# Reading a nanobody interface with an HxlR-type protein

The starting design was a 121-residue nanobody seated across several helices and adjoining loops of an HTH hxlR-type domain-containing protein from Methanobacteriaceae.

Target sequence: MVEKFIIKQCPIELTMKLINKKWVIQLIRDMFFGASRFNEFKENKPNLSNKVLSNCLKEMEHNNLIKKIVDEEDSTNIEYKLTEKGLALNKILYELAMFSLNMDVDNEYYSKEDKIQIEKIFRNQLMK

Starting nanobody: QVQLQESGGGLVQPGGSLRLSCAASGFTFRENFMYWVRQAPEKGLEWVSVILPISGNTYYADSVKGRFTVSRDNAKNTLYLQMNSLKPEDAAQYYCAKMPLFSTDRENDVRGQGTQVTVSS

In silico complex, binder last:
């Protein structure tokens, strides 16, 4: 009798299968900060084409990180929202931001006062 | 070129109100975190409030919470600060600033020249 074989993989590698693709983390961040529409995701990303964004959103939906919501009365009124699975990435996003924010005391990107306020913003948007 | 112009400062009595405005140009206003800072004589810059893009969520320094309200009008590219119940310690030069938090390119903070708020004691 052959016992059931369970394939195991490093938990980090399982997570990377979901997020180690161009734009995925940035789009999830944008959704935590209130973005839900195609044009909103393109903001501040001059190198993100419509084709690449469309493909990224489809793949994220396939992986159950987001859900596409279409207005029943207007099929052009489309929103994308984080699923429960997508929402569970909140702590990962927070720690990514905190790592960079705190790399050096006097880094070229953030003053001490900026670090305090930016941390507060990220904590409130991601850890609520 | 990014430009920020504050206005609406002036002299008020304690308990009074002022509404500051900040006209913005040279960037996509609705995509940016916008914030107010202030500087009293011989003091450093004090963070006052921020309003997030898209969601419009707002955050305030404890010293102004409940008295000040930050808002934005994306159609007019204008940031506002409604200041109520003003106190002598609120007297400062007020600056509007753009926080390039989500930029994929390196950007510095940009602020205007400021507008003076004076509260008579």
């Amino acid at each position: 009798m052959v016992e059931k074989f369970i394939i195991k993989q490093c938990p980090i590698e399982l997570t990377m299968k979901l997020i180690n693709k161009k734009w995925v983390i940035q789009l999830i961040r944008d959704m935590f900060f209130g973005a839900s529409r195609f044009n909103e995701f393109k903001e501040n990303k001059p190198n993100l084409s419509n084709k690449v964004l469309s493909n990224c959103l489809k793949e994220m939906e396939h992986n159950n990180l987001i859900k596409k919501i279409v207005d029943e009365e207007d099929s052009t009124n489309i929103e994308y929202k984080l699923t429960e699975k997508g929402l569970a990435l909140n702590k990962i996003l927070y720690e990514l931001a905190m790592f960079s924010l705190n790399m050096d005391v006097d880094n070229e990107y953030y003053s001490k006062e900026d670090k305090i306020q930016i941390e507060k913003i990220f904590r409130n948007q991601l850890m609520k | 070129q990014v430009q920020l112009q504050e206005s609406g400062g002036g002299l008020v009595q304690p308990g009074g109100s002022l509404r500051l405005s900040c006209a913005a140009s040279g960037f996509t206003f609705r995509e940016n975190f916008m914030y107010w800072v202030r500087q009293a004589p011989e003091k450093g810059l004090e963070w006052v409030s921020v309003i997030l893009p898209i969601s419009g969520n707002t955050y305030y320094a404890d010293s102004v919470k409940g008295r000040f309200t930050v808002s934005r009008d994306n159609a007019k590219n204008t940031l506002y600060l409604q200041m109520n119940s003003l106190k002598p310690e609120d007297a400062a030069q007020y600056y509007c600033a753009k926080m390039p938090l989500f930029s994929t390119d390196r950007e510095n903070d940009v602020r205007g020249q400021g507008t003076q708020v004076t509260v008579s004691s």

The complexes described here were modelled and the outcomes predicted from them; nothing was measured. Numbering runs sequentially along each chain, without an antibody scheme.

The binder's Phe33, Leu52 and Phe102 gathered around the target's own Phe33, while binder Val50, Tyr59 and Leu101 lay against the target helix carrying Ile118, Ile121 and Phe122. CDR1 faced target Glu43, and CDR3 reached the target loop containing Glu108. Each step was compared with the baseline, the best design up to that point.

## Step 1: R106G

Applied to the starting design, R106G in CDR3 was predicted to be binding-neutral. The arginine had formed a salt bridge with target Glu108 and rested against Tyr109, whereas glycine made no lasting contact. That ion pair apparently contributed little, as is common where water competes for the charges. The baseline stayed unchanged.

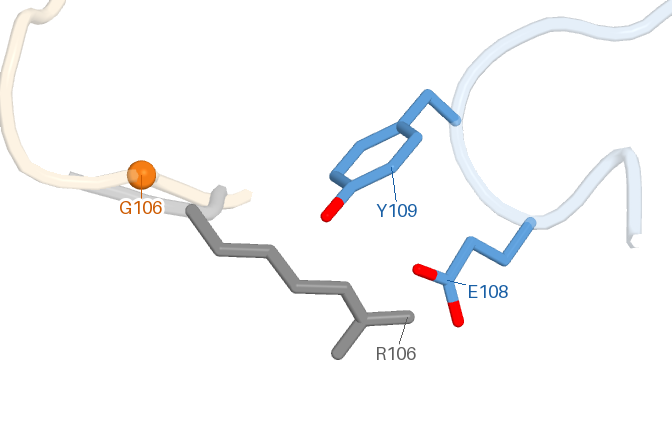
R106G beside target Glu108 and Tyr109, with the old side chain gray, the new one orange and target residues blue. The close-ups each come from a single predicted structure, whose polar contacts are dashed; a bond that most other predictions lack is treated as absent in the text.

## Step 2: N57F

N57F in CDR2, compared with the baseline, was predicted to preserve affinity and was not adopted. Asparagine had hydrogen-bonded to target Gln125, which phenylalanine only grazed. This particular bond therefore seemed dispensable, and the ring found little surface to cover in its place.

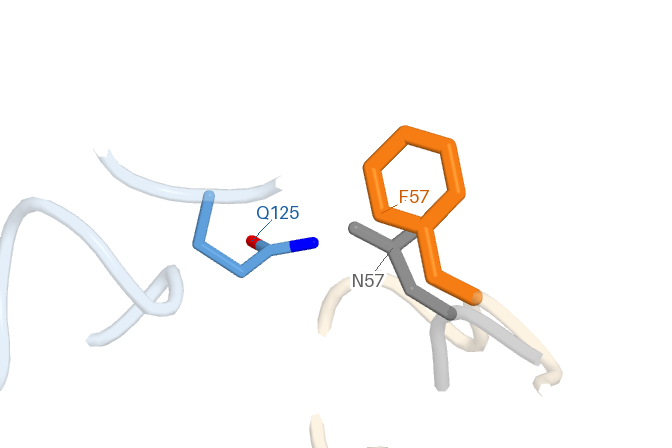
N57F next to target Gln125.

## Step 3: S55F

With S55F in CDR2, predicted binding went down sharply. Serine had made only glancing contact with target Phe33, and the variant could not be placed reliably on the target. A rigid, nonpolar ring may have been hard to accommodate at this spot. Serine stayed.

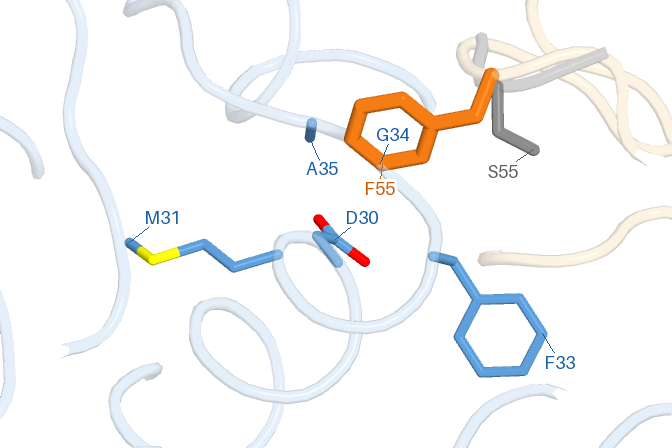
S55F laid onto the earlier design's pose, near target Asp30, Met31, Phe33, Gly34 and Ala35.

## Step 4: M99N

When M99N was applied in CDR3, computed binding fell steeply, so methionine was retained. It had only brushed target Ile121, yet the asparagine variant had no dependable pose. So light a contact hardly explains the loss; perhaps methionine supported the loop in a way that a short polar amide could not.

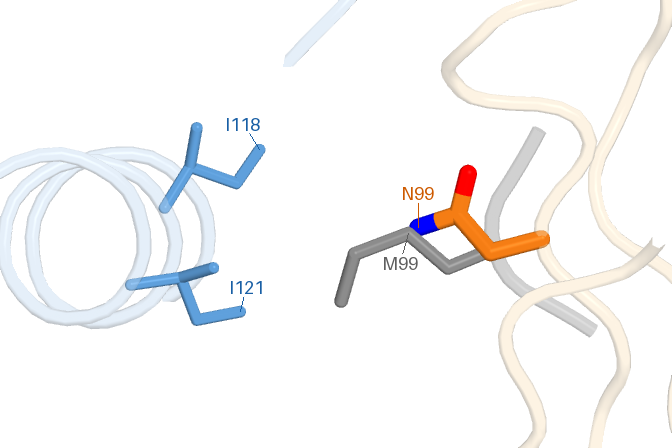
M99N with target Ile118 and Ile121.

## Step 5: L101F

On the baseline, L101F in CDR3 disfavored predicted binding and was set aside. Leucine had nestled against target Ile118 and Phe122, but phenylalanine left the binding mode uncertain. Since both are hydrophobic, the likely difficulty was the larger, flatter shape of the ring.

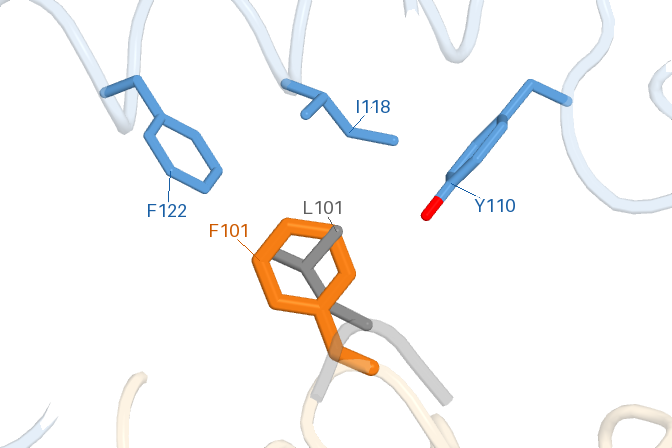
L101F among target Tyr110, Ile118 and Phe122.

## Step 6: R30H

R30H in CDR1 was predicted to leave affinity about where it was. Arginine had no persistent target partner in this baseline. Histidine hydrogen-bonded to target Glu43, and binder Trp47 gained a backbone hydrogen bond to target Glu113. These bonds may only have repaid the cost of displacing water, and arginine remained.

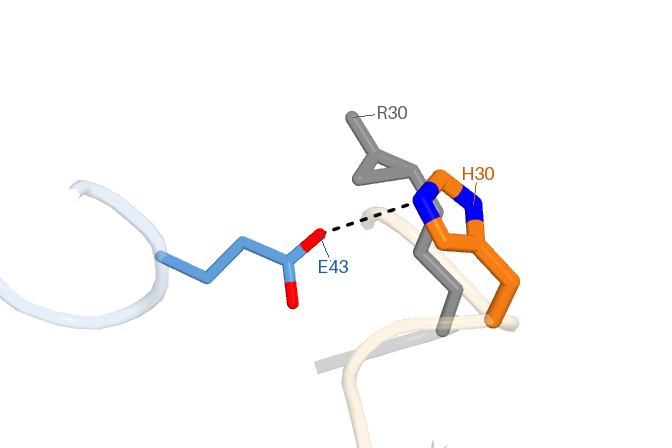
R30H beside target Glu43.

## Step 7: V50Y

With V50Y in CDR2, modelled binding went down. Valine had sat against target Ile121, and no convincing complex emerged with tyrosine. A compact aliphatic group probably suited the space against this helix better than a long phenolic one, and valine was kept.

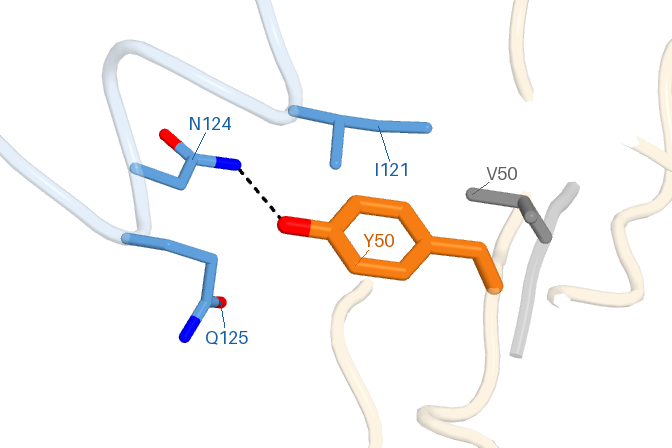
V50Y facing target Ile121, Asn124 and Gln125.

## Step 8: S55R

When S55R was applied in CDR2, predicted binding went up, and the variant became the baseline. Where serine had skimmed target Phe33, arginine hydrogen-bonded to the backbone of target Phe32 and lay against Gly34. Unlike phenylalanine, arginine is flexible and carries hydrogen-bond donors, which plausibly suited this stretch of accessible backbone.

Elsewhere, binder Arg30 gained a salt bridge with target Glu40, binder Glu31 came against that same acid, and binder Asn57 lost its bond to target Gln125.

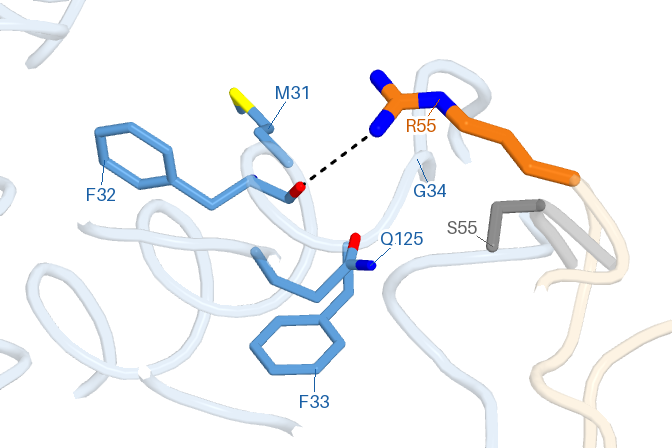
S55R with target Met31, Phe32, Phe33, Gly34 and Gln125.

## Step 9: E31K

Added to the S55R baseline, E31K in CDR1 was predicted to disfavor binding and was not carried forward. Glutamate had sat near the like charges of target Glu40 and Glu43, and lysine formed a salt bridge with Glu43. However, binder Arg30 lost its bridge to target Glu40, while binder Asn32 and Arg55 lost their hydrogen bonds to target Asn44 and Phe32, respectively. Those losses may have outweighed the better charge match.

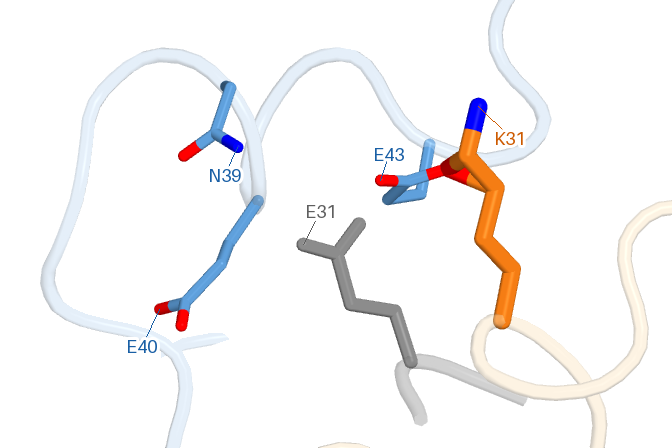
E31K near target Asn39, Glu40 and Glu43.

## Step 10: I54V

I54V in CDR2, compared with the baseline, was predicted to reduce affinity. Isoleucine had covered target Gly34, Ala35 and Glu40, but valine reached only Gly34, and binder Arg55 lost its bond to the target backbone. The extra carbon apparently helped seat this loop, and isoleucine stayed.

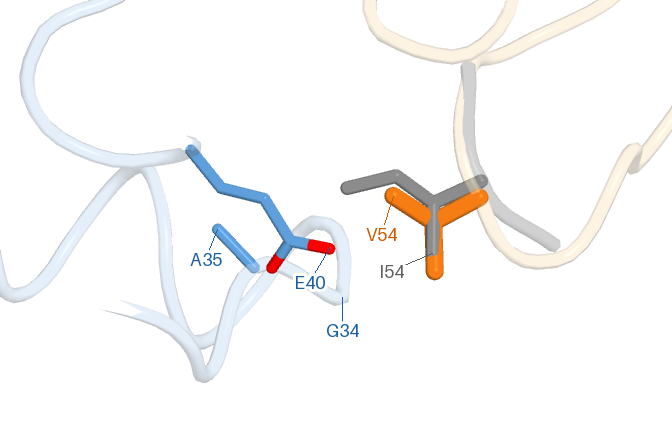
I54V against target Gly34, Ala35 and Glu40.

## Step 11: T104S

With T104S in CDR3, computed binding rose, giving a new baseline. Both residues leaned on target Trp23 and Lys45 and hydrogen-bonded to the backbone of target Asn44 through their own backbone and hydroxyl. The unchanged contacts do not explain the gain, although shedding a methyl group might have eased a close fit.

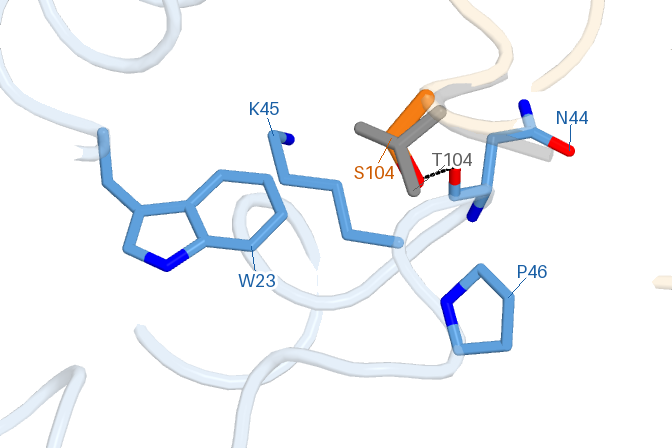
T104S with target Trp23, Asn44, Lys45 and Pro46.

## Step 12: Y59W

When Y59W was introduced in CDR2, predicted binding declined, and tyrosine was retained. It had lain along target Lys120, Ile121 and Asn124 while hydrogen-bonding to Gln125. Tryptophan extended the packing to target Gln117 but gave up that bond.

Binder Asn57 regained its bond to target Gln125, and binder Phe102 reached target Phe122. Meanwhile, binder Arg55 lost its backbone partner and approached the like charge of target Lys81. The larger ring seemed to gain surface at the expense of CDR2's polar fit.

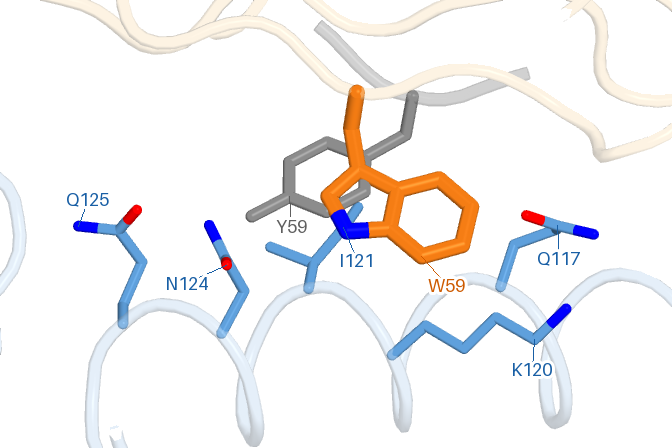
Y59W along target Gln117, Lys120, Ile121, Asn124 and Gln125.

## Step 13: F102D

Applied to the baseline, F102D in CDR3 strongly disfavored modelled binding and was dropped. The ring had pressed against target Arg29 and Phe33; with aspartate, the complex was no longer well defined. Any attraction to Arg29 presumably could not make up for removing a broad nonpolar surface and placing a charge beside an aromatic ring.

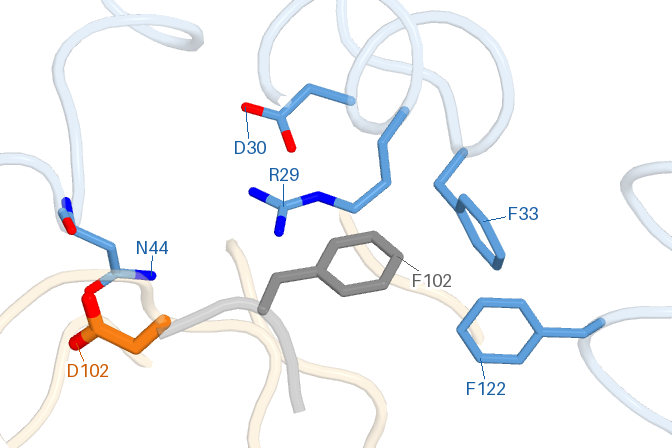
F102D among target Arg29, Asp30, Phe33, Asn44 and Phe122.

## Step 14: I54G

I54G in CDR2 was predicted to reduce affinity greatly and was discarded. Glycine kept none of isoleucine's packing with target Gly34 and Ala35. Binder Arg55 also lost its bond to target Phe32, and binder Ser104 its packing with target Lys45. Together with valine, this suggested a penalty that grew as the side chain shrank.

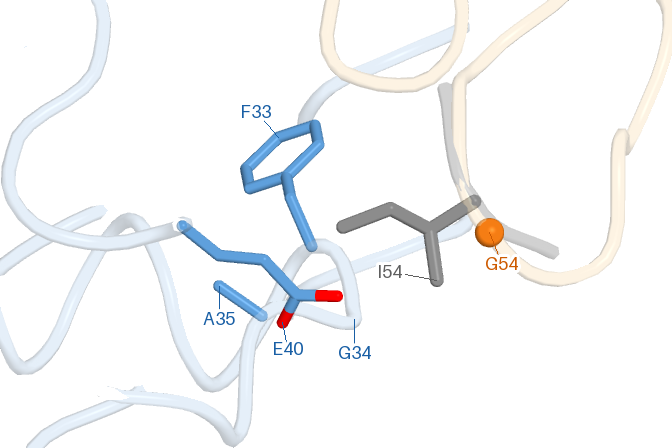
I54G beside target Phe33, Gly34, Ala35 and Glu40.

## Step 15: S104N

With S104N in CDR3, predicted binding dropped substantially, so serine stayed. Asparagine lost the hydrogen bonds to target Asn44 and met Trp23, Asn44 and Lys45 only lightly, while binder Arg55 again let go of the target backbone. Serine and threonine had both made those bonds, suggesting that the site needed a hydroxyl close to the main chain.

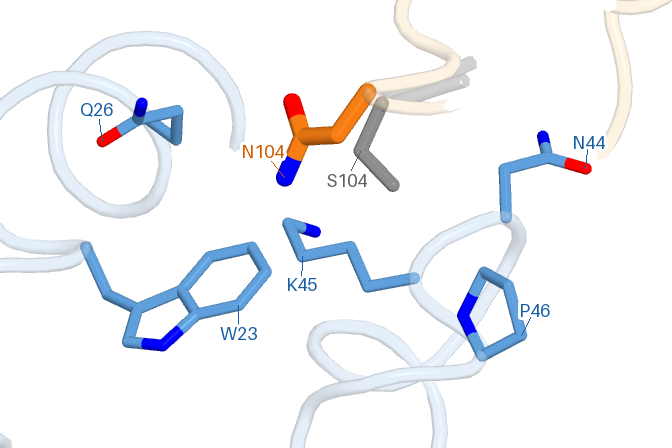
S104N with target Trp23, Gln26, Asn44, Lys45 and Pro46.

## Step 16: N32F

When N32F was applied in CDR1, computed binding fell far below the baseline, which stood. Asparagine had hydrogen-bonded to target Glu43 and Asn44, whereas the ring, unable to do so, merely skirted Asn44.

Binder Arg30 gained a salt bridge to target Glu43, and binder Glu31 a backbone hydrogen bond to target Asn44. These apparently did not compensate, with binder Arg55 also losing its bond to target Phe32 and binder Ser104 its packing with target Lys45.

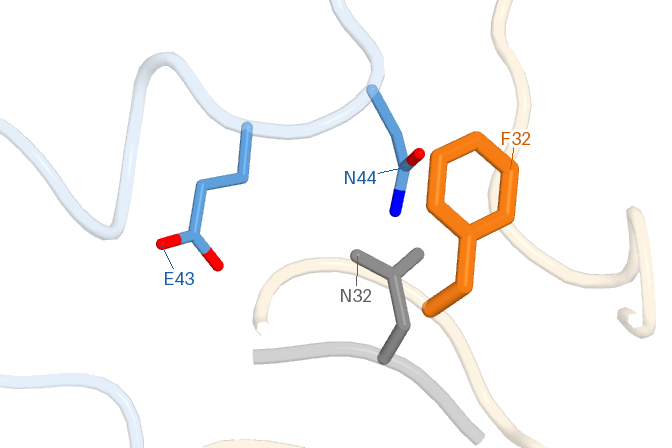
N32F facing target Glu43 and Asn44.

## Step 17: F29I

On the baseline, F29I in CDR1 favored predicted binding and was carried forward. Neither side chain made sustained contact with the target. Elsewhere, binder Phe102 gained packing with target Phe122, and binder Ile54 lost it with target Ala35. The benefit was probably indirect, perhaps arising from how CDR1 settled against the nanobody's core.

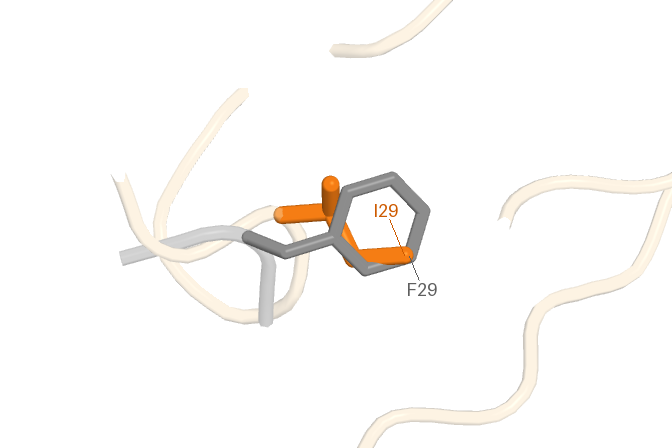
F29I, with no target residue close enough to be drawn.

## Step 18: E31K

E31K, compared with a baseline now carrying F29I + S55R + T104S, was predicted to enhance affinity and was kept. Lysine rested against target Glu43 without a salt bridge, and glutamate's close approach to the negative charges of target Glu40 and Glu43 was gone.

Unlike in step 9, the bonds made by binder Arg30, Asn32 and Arg55 survived. Relieving the repulsion seemingly paid off only when that network held, though the contacts do not show why it held here.

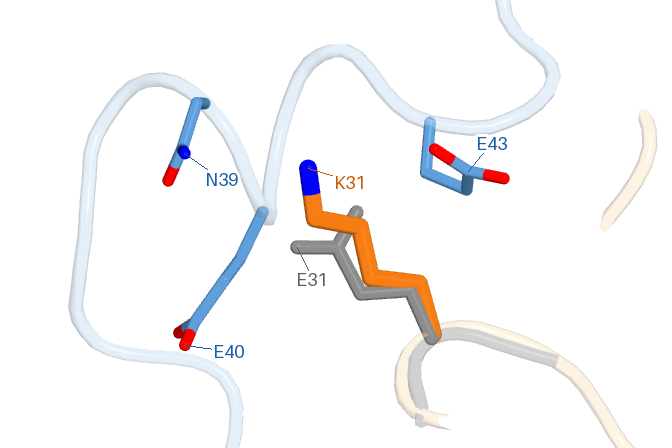
E31K on the later baseline, near target Asn39, Glu40 and Glu43.

## The design with F29I + E31K + S55R + T104S

The best design overall combined these four substitutions. Its predicted binding ranked far above the start, and its interface was modelled with confidence.

Final nanobody: QVQLQESGGGLVQPGGSLRLSCAASGFTIRKNFMYWVRQAPEKGLEWVSVILPIRGNTYYADSVKGRFTVSRDNAKNTLYLQMNSLKPEDAAQYYCAKMPLFSSDRENDVRGQGTQVTVSS

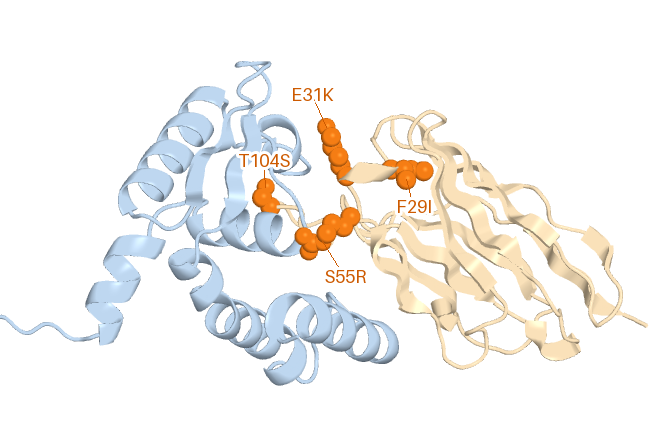
The whole final complex, with the target pale blue, the binder pale orange and the side chains that differ from the start as orange spheres.

## What this target wants from a binder

The predictions favored a closely fitted hydrophobic center. Binder Phe102 covered target Arg29, Phe33 and Phe122, Leu101 met target Tyr110 and Ile118, and Ile54 lay over target Gly34. Binder Tyr59 combined packing along the target helix with a hydrogen bond to its Gln125.

Around that center, they favored specific polar side chains on the binder: arginine at 55 for the backbone of target Phe32, asparagine at 32 for target Glu43 and Asn44, and a small hydroxyl, preferably serine, at 104 for the backbone of target Asn44. Binder Ile29 and Met99 were preferred despite little or no direct contact, and lysine at 31 helped only where the surrounding bonds persisted. The substitutions tried at binder positions 30, 57 and 106 made little difference in the starting design.

The predictions argued against bulky aromatics at binder positions 32, 50, 55 and 101, a larger ring at 59, a shorter side chain at 54, asparagine at 99 or 104, and an acid at 102. They also disfavored gaining a new contact at the cost of the established hydrogen bonds to the target's backbone.